Biochemist: The starting design is a nanobody against a bacterial protein-N(pi)-phosphohistidine--D-fructose phosphotransferase.

The target sequence is MKIVGISACPAGLAHTPMAAKALENAGKKLGYDVKIEQQGSLGQVNKISQAEVDEADFVLLATDQKVIDMDRFKDKPQLKVSIATCIKAPEAVLKKCVNIIESRK

The nanobody sequence is EVQLVESGGGLVQPGGSLTLSCAASGFSISDYIMAWYRQAPGKKRELVAFITPGGSTNYMDSVKGRFTISRDNAKNSVYLQMNSLRAEDTAVYYCAATTLEDDLASWGQGTLVTVSS

The predicted pose of the binder on its target:
């Protein structure tokens, strides 16, 4: 299971990297391959390439706001979750992504 | 007035250890997510570690197993124990406090850690 995603918040300095790290660590614990691009005042950190999108099973948008460069993800199943929920309950968020994939089969 | 004051930085040899402290005043850290960030010369600020009010910890991959974040709510302080230091750990280290509801973090002034022979 490969999940790519974006974390973003208005300031982009504190919550954005926290959500990314929480989701990536939860992925390791659950046995999922998770990569989260951070978008904020520091620009794009850990940017997701088109090749990585093509290999991914699911796109997670860990944000309450618009994110840039969304054309990469137009052909992939997606879920948008508040950044606070991703920090607080990252394992539950990832399990929901997997349930969405499995329910569509 | 809300303040975070970092201390404990200095010059250390590779393989050495340092303990960074962050003392908070003007608020109680009990309900805050507390974090350490660092910024090396010419690089973007990056999250090193954070600890939730409930005590859950998260670390960047390159420091996992070497650094330990902890909190002491009674002393209103947060710590970063840094072991097995490497040259690439050289940076200004910043303490930060935030909540889930707050878009902005409170930041300290930073403390310099230099890892060099």
């Amino acid at each position: 299971m490969k999940i790519v995603g974006i974390s973003a918040c208005p300031a982009g300095l504190a919550h954005t990297p926290m959500a990314a790290k929480a989701l990536e660590n939860a992925g390791k614990k659950l046995g999922y391959d998770v990569k989260i691009e951070q978008q904020g005042s520091l620009g794009q950190v850990n940017k997701i390439s088109q090749a990585e999108v093509d290999e991914a099973d699911f796109v997670l948008l860990a944000t309450d706001q618009k994110v840039i460069d969304m054309d990469r993800f137009k052909d992939k199943p997606q879920l948008k979750v508040s950044i606070a929920t991703c920090i607080k309950a990252p394992e539950a968020v990832l399990k929901k992504c997997v349930n969405i994939i499995e329910s569509r089969k | 007035e809300v303040q975070l004051v970092e201390s404990g930085g200095g010059l250390v040899q590779p393989g050495g250890s340092l303990t960074l402290s962050c003392a908070a005043s003007g608020f109680s850290i009990s309900d805050y997510i507390m974090a350490w960030y660092r910024q090396a010369p010419g690089k973007k600020r990056e999250l090193v570690a954070f600890i939730t009010p409930g005590g859950s910890t998260n670390y960047m991959d390159s420091v996992k197993g070497r650094f330990t974040i902890s909190r002491d709510n009674a002393k209103n302080s947060v710590y970063l124990q840094m072991n097995s230091l490497r040259a690439e750990d050289t940076a200004v280290y910043y303490c930060a406090a935030t909540t889930l509801e707050d878009d902005l973090a409170s930041w300290g002034q930073g403390t310099l850690v230099t890892v060099s022979s």

How does it sit?

Structural biologist: Every structure and binding effect here is computed, not measured. With residues numbered sequentially along each chain, binder Ile33, Leu47, Phe50 and Thr98 surround Met18 on a target helix. The nanobody's CDR3 loop hydrogen-bonds to target His15 and reaches target Pro10 and Ile87. From the framework, Tyr37 and Lys44 hydrogen-bond to the target backbone, while Asp61 forms salt bridges with target Lys21 and Lys28. Each trial is compared with the template, the best design so far.

Biochemist: The first trial puts tyrosine in place of Phe50, histidine in place of Leu100 and tryptophan in place of Asp103. What happens?

Structural biologist: Phe50 touches target Met18, Leu100 meets target Ala84, Ile87 and Lys88, and Asp103 lies against target Pro10. The set is predicted to weaken binding. The variant has no reliable placement, so the cause is unclear.

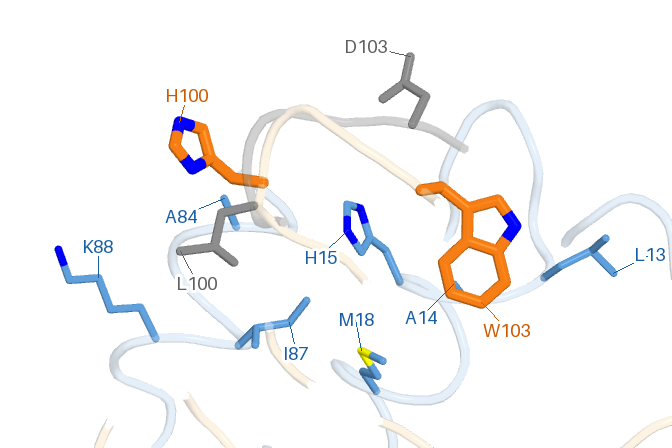
Histidine in place of Leu100 and tryptophan in place of Asp103, overlaid on the template's pose, with old side chains gray, new ones orange and target residues, including His15 and Ile87, blue. In every panel, a dashed line is a polar contact in that particular model; a bond that most other predictions lack is treated as absent in the text.

Biochemist: What about isoleucine in place of Phe50 and serine in place of Asn58?

Structural biologist: The originals contact target Met18 and Asn25, respectively. The pair is computed to be unfavorable. Its pose is uncertain, though both shorter side chains might fall short of their partners.

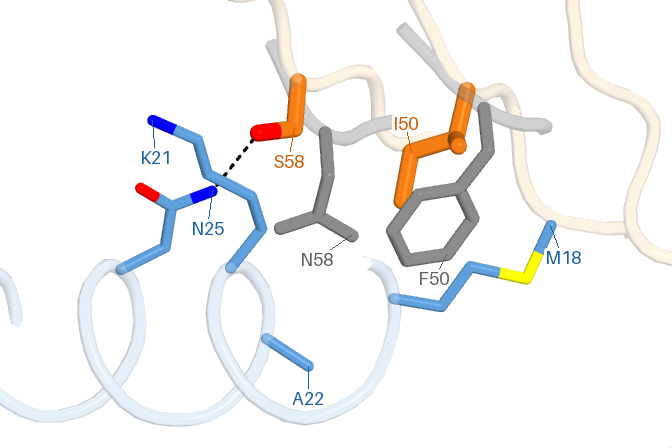
Isoleucine in place of Phe50 and serine in place of Asn58, near target Met18 and Asn25.

Biochemist: And asparagine in place of Phe50, with tyrosine in place of Leu104?

Structural biologist: Phe50 rests on target Met18, while Leu104 has no lasting contact. Binding is predicted to weaken. No dependable structure emerges, but a polar amide may suit methionine poorly.

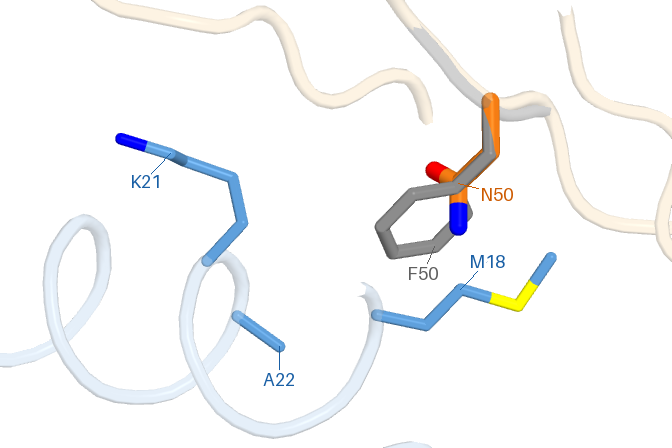
Asparagine in place of Phe50, overlaid on the template's pose near target Met18.

Biochemist: Next come tryptophan in place of Ile33, asparagine in place of Thr98 and isoleucine in place of Asp103.

Structural biologist: Ile33 and Thr98 touch target Met18, Thr98 also hydrogen-bonds to target His15, and Asp103 meets target Pro10. The combination is computed to be unfavorable. Its contacts are unresolved, and no single replacement can be blamed.

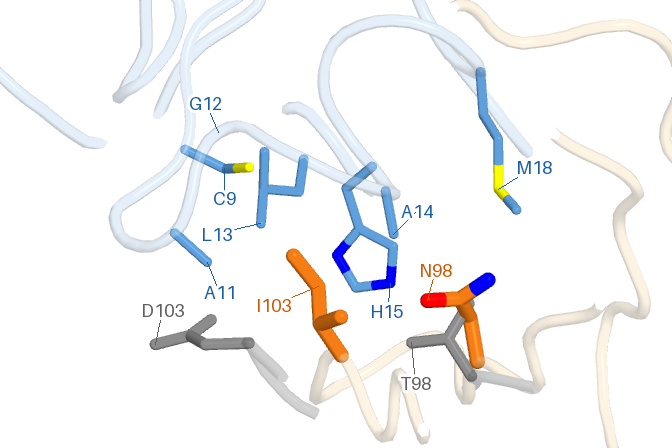
Isoleucine in place of Asp103 and asparagine in place of Thr98, overlaid on the template's pose near target His15 and Met18.

Biochemist: What does arginine in place of Thr52 do?

Structural biologist: Thr52 has no steady partner on the target. This replacement is predicted to strengthen binding and enters the template. Arg52 hydrogen-bonds to the backbone of target Ile87, probably because its length spans a gap that threonine cannot.

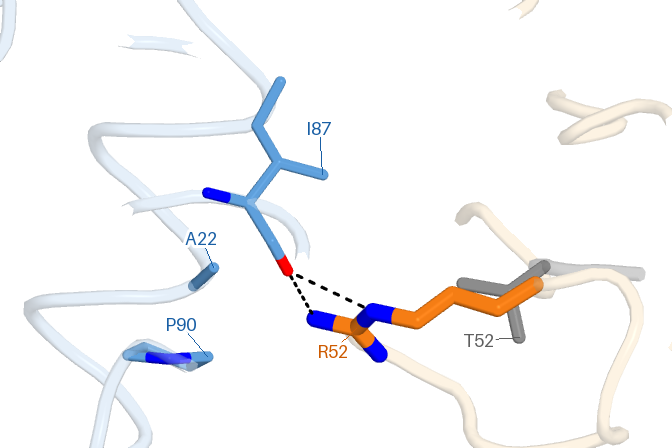
Arginine in place of Thr52, near target Ala22, Ile87 and Pro90.

Biochemist: Now isoleucine in place of Phe50, with tyrosine in place of Ala105?

Structural biologist: Phe50 contacts target Met18, and Ala105 just grazes target Ala14. Together the replacements are predicted to weaken binding greatly. Without a trustworthy pose, lost packing and added crowding both remain possible.

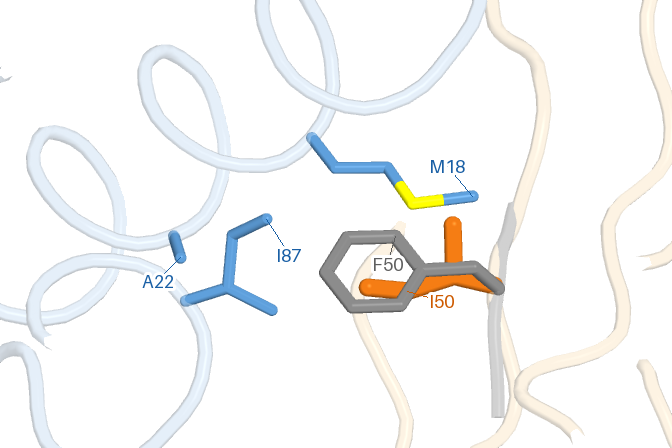
Isoleucine in place of Phe50, near target Met18, Ala22 and Ile87.

Biochemist: And serine in place of Arg52?

Structural biologist: Arg52 bonds to the backbone of target Ile87. Serine is computed to be unfavorable. Like threonine, it makes no lasting contact, supporting the idea that reach matters here.

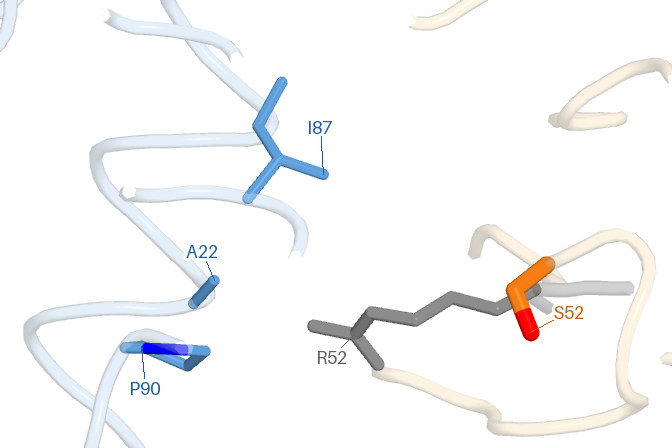
Serine in place of Arg52, near target Ile87 and Pro90.

Biochemist: How about tryptophan in place of Phe50, aspartate in place of Leu100 and serine in place of Asp103?

Structural biologist: Phe50 meets target Met18, and Leu100 the patch around target Ile87. In this template, Asp103 touches target Cys9 and Pro10 and hydrogen-bonds to the backbone of target Ala11. The trio is computed to be strongly unfavorable. Its placement is unreliable, though a charge against a largely nonpolar patch could contribute.

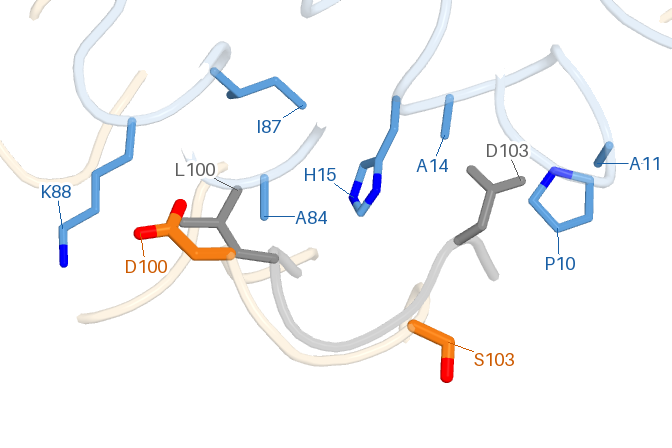
Aspartate in place of Leu100 and serine in place of Asp103, near target Pro10, Ala11 and Ile87.

Biochemist: What follows from asparagine in place of Ile33 and leucine in place of Tyr59?

Structural biologist: Ile33 sits against target Met18, while Tyr59 only brushes target Lys21 and Asn25. Binding is predicted to weaken sharply. The new contacts are uncertain, but Met18 may lose some nonpolar cover.

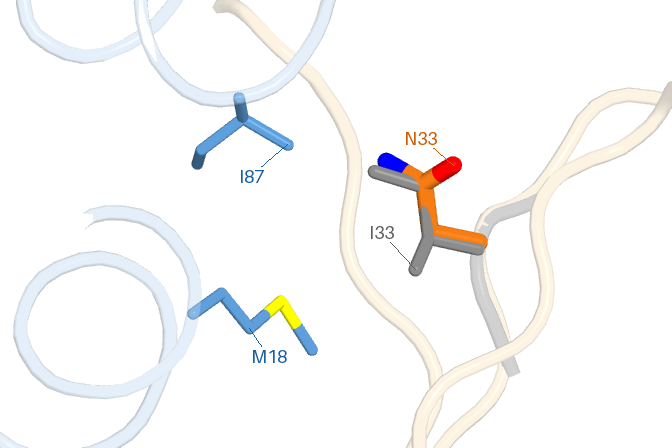
Asparagine in place of Ile33, overlaid on the template's pose near target Met18 and Ile87.

Biochemist: Then leucine in place of both Ile33 and Phe50, with tyrosine in place of Asp102?

Structural biologist: The first two touch target Met18, and Asp102's backbone hydrogen-bonds to target His15. This is computed to be highly unfavorable, with no settled pose. Shape may matter alongside hydrophobicity, but the tyrosine could equally be responsible.

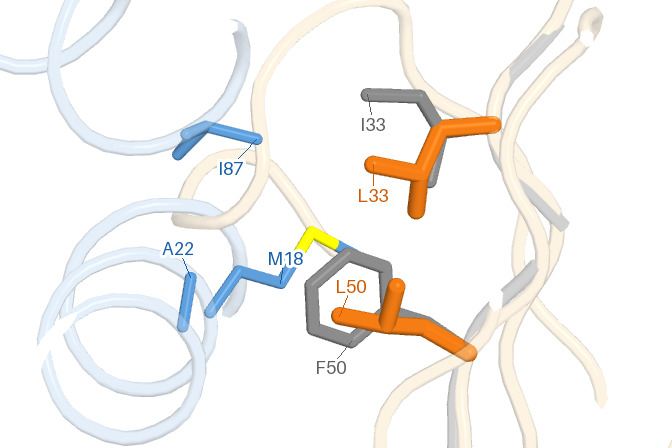
Leucine in place of Phe50 and Ile33, overlaid on the template's pose near target Met18.

Biochemist: What about tyrosine in place of Asn58?

Structural biologist: Asn58 hydrogen-bonds to target Asn25. The replacement is predicted to weaken binding substantially. The variant cannot be placed reliably; perhaps the ring is too bulky beside the helix.

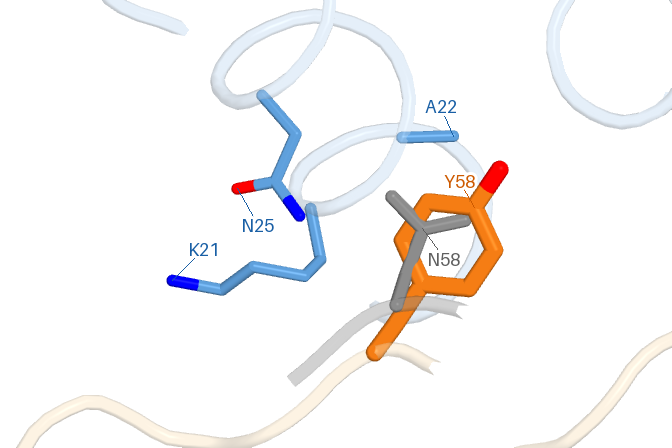
Tyrosine in place of Asn58, near target Lys21, Ala22 and Asn25.

Biochemist: And asparagine in place of Phe50, alone?

Structural biologist: That exchanges the ring lying on target Met18, and is computed to be very unfavorable. Although the pose is unresolved, this isolates position 50 and suggests that it needs a broad nonpolar surface.

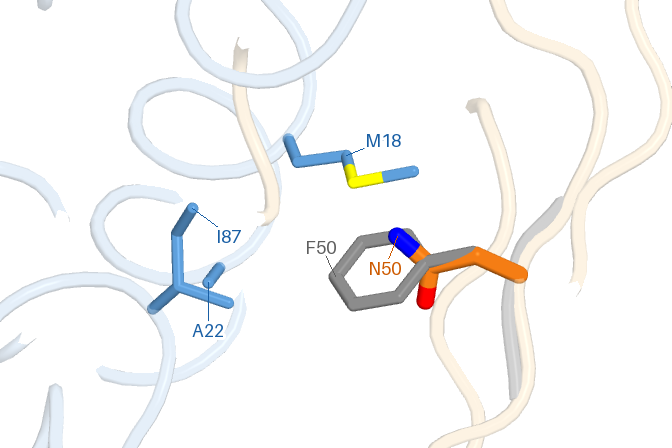
Asparagine in place of Phe50, overlaid on the template's pose near target Met18 and Ile87.

Biochemist: How does tryptophan in place of Arg52 fare?

Structural biologist: Arg52 reaches the backbone of target Ile87. Tryptophan is predicted to weaken binding greatly. No clear pose results, but a rigid ring probably cannot imitate a slender, flexible hydrogen-bond donor.

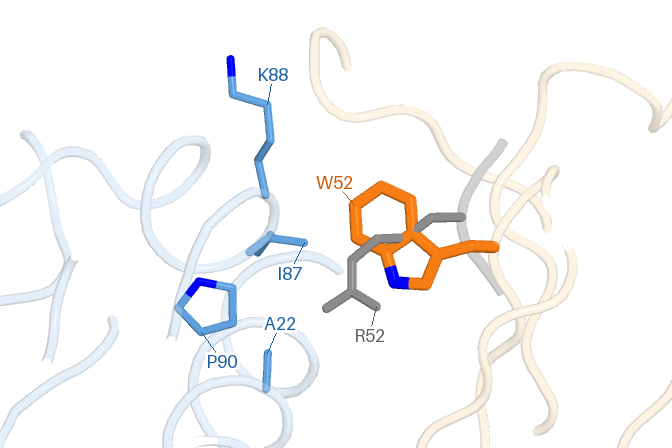
Tryptophan in place of Arg52, near target Ile87, Lys88 and Pro90.

Biochemist: Next, serine in place of Asp31 and tyrosine in place of Leu100?

Structural biologist: Asp31 has no steady contact, while Leu100 touches target Ala84, Ile87 and Lys88. The pair is predicted to strengthen binding greatly, and both carry forward. Tyr100 lies against target Ile87 and Lys88, and Ser31 finds no lasting partner. The ring plausibly suits isoleucine and lysine's hydrocarbon stem, though the two replacements' effects are not separated.

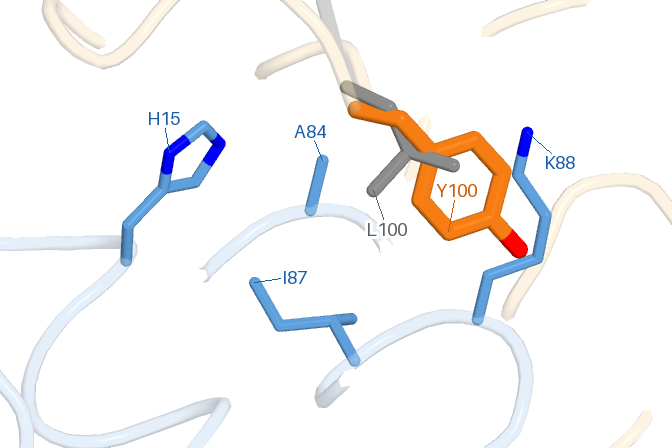
Tyrosine in place of Leu100, near target Ala84, Ile87 and Lys88.

Biochemist: What of leucine in place of Met34, glutamate in place of Asn58 and threonine in place of Leu104?

Structural biologist: Only Asn58 has steady contacts, touching target Ala22 and hydrogen-bonding to target Asn25. The set is computed to be favorable, and all three join the template. Glu58 keeps both contacts, the other two gain none, and binder Lys44 loses its hydrogen bond to the backbone of target Leu42. These contacts do not explain the gain.

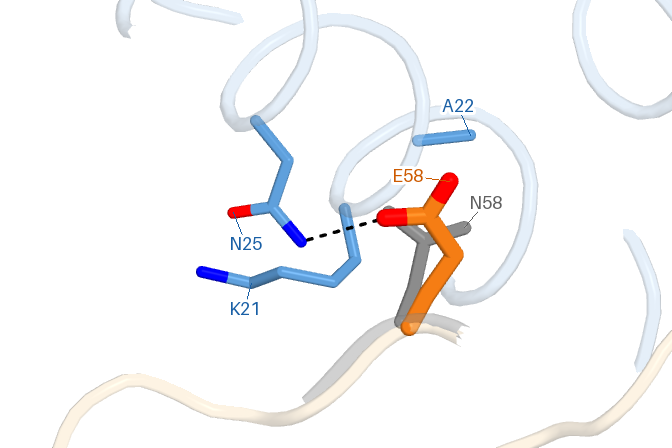
Glutamate in place of Asn58, near target Lys21, Ala22 and Asn25.

Biochemist: And glutamine in place of Arg52, with isoleucine in place of Tyr100?

Structural biologist: Both originals contact target Ile87, and Tyr100 also meets target Lys88. Binding is predicted to weaken sharply. Gln52 preserves the backbone hydrogen bond, and binder Lys44 regains its own, but Ile100 trades target Lys88 for Ala84. Losing the ring or arginine's charge could account for it.

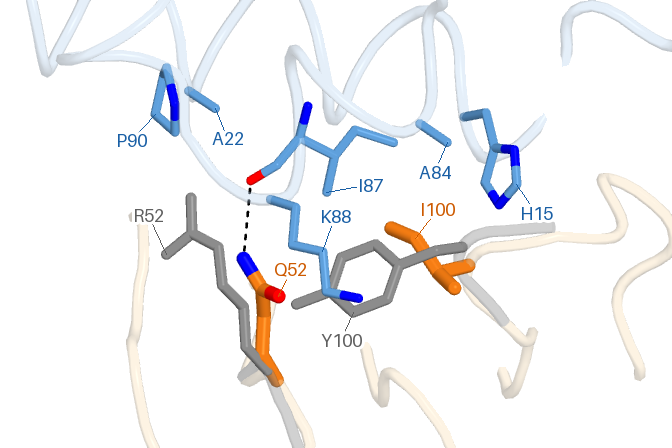
Isoleucine in place of Tyr100 and glutamine in place of Arg52, near target Ala84, Ile87 and Lys88.

Biochemist: What does tryptophan in place of Phe50 do by itself?

Structural biologist: Phe50 now touches both target Met18 and Ile87. Tryptophan is computed to be unfavorable. It keeps Met18 but exchanges Ile87 for target Ala22, while binder Tyr37 gains a hydrogen bond to the backbone of target Leu13. The larger ring seems to fit this space less well.

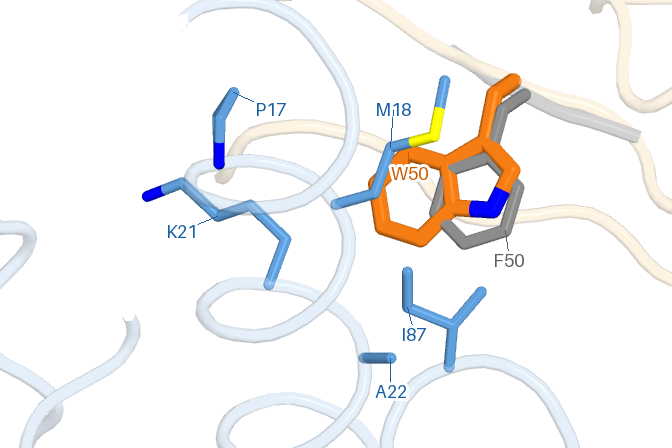
Tryptophan in place of Phe50, near target Met18, Ala22 and Ile87.

Biochemist: How about phenylalanine in place of Arg52 and isoleucine in place of Asp103?

Structural biologist: The originals hydrogen-bond to the target backbone at Ile87 and Ala11, respectively, and Asp103 also touches target Cys9, Pro10 and His15. The pair is computed to be strongly unfavorable. Phe52 rests against Ile87, Ile103 only skims Pro10 and His15, and contacts elsewhere shift. Neither new side chain can hydrogen-bond, which probably contributes.

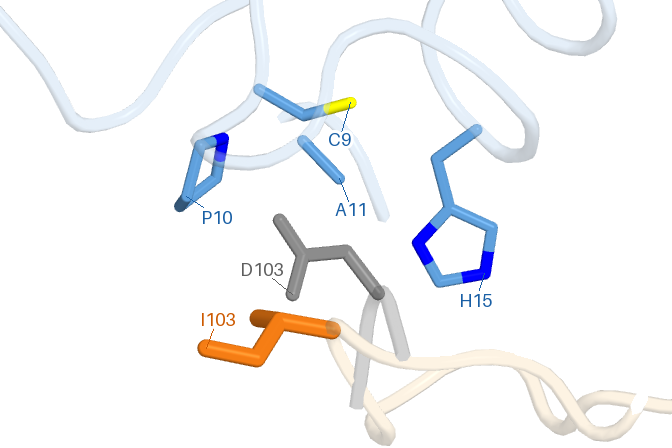
Isoleucine in place of Asp103, near target Cys9, Pro10, Ala11 and His15.

Biochemist: And asparagine in place of Glu58?

Structural biologist: Glu58 contacts target Ala22 and Asn25. Predicted binding is essentially unchanged, so the template keeps glutamate. Asn58 holds the Asn25 hydrogen bond without the Ala22 contact, and binder Lys44 again bonds to target Leu42. The earlier gain may therefore owe more to binder Leu34 or Thr104.

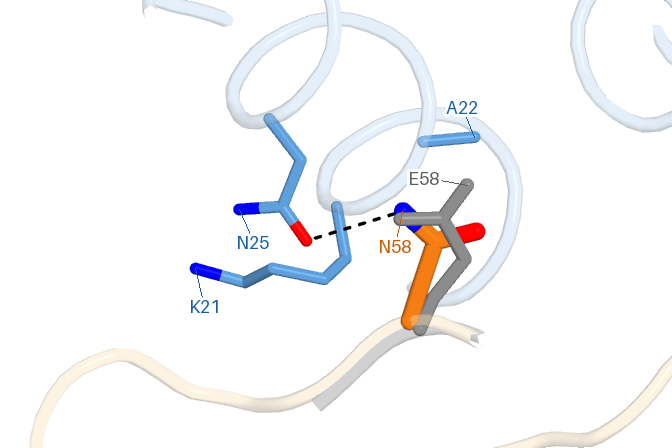
Asparagine in place of Glu58, near target Ala22 and Asn25.

Biochemist: Which design comes out best overall?

Structural biologist: The one carrying Ser31, Leu34, Arg52, Glu58, Tyr100 and Thr104, which is predicted to bind far more strongly than the start.

Its sequence is EVQLVESGGGLVQPGGSLTLSCAASGFSISSYILAWYRQAPGKKRELVAFIRPGGSTEYMDSVKGRFTISRDNAKNSVYLQMNSLRAEDTAVYYCAATTYEDDTASWGQGTLVTVSS

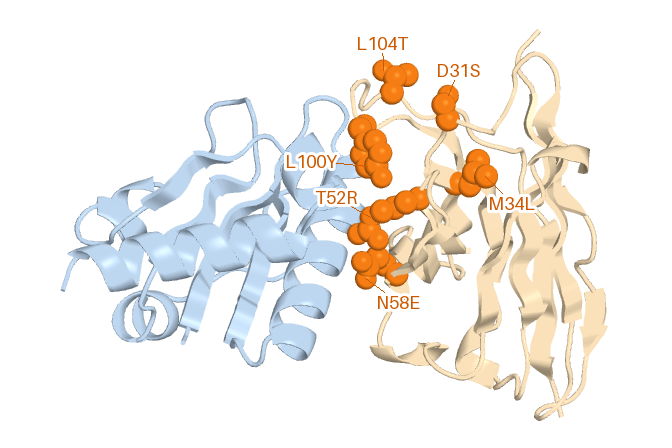
The whole final complex, with the target pale blue, the binder pale orange and side chains that differ from the start as orange spheres.

Biochemist: So what does this target want from a binder?

Structural biologist: The predictions favor nonpolar cover for target Met18 from binder Ile33, Leu47, Phe50 and Thr98, with phenylalanine preferred over both asparagine and tryptophan at 50. Around target Ile87 and Lys88, they favor arginine's long hydrogen-bond donor at binder position 52 and probably tyrosine's ring at 100. Glutamate and asparagine at 58 serve about equally against target Asn25.

The best design also keeps Asp103 against the target loop around Pro10, though that residue is never replaced alone. The framework contacts of Tyr37 and Asp61 persist but go untested. The predictions argue against a small polar residue at 50, short side chains or bulky rings at 52, and tyrosine at 58.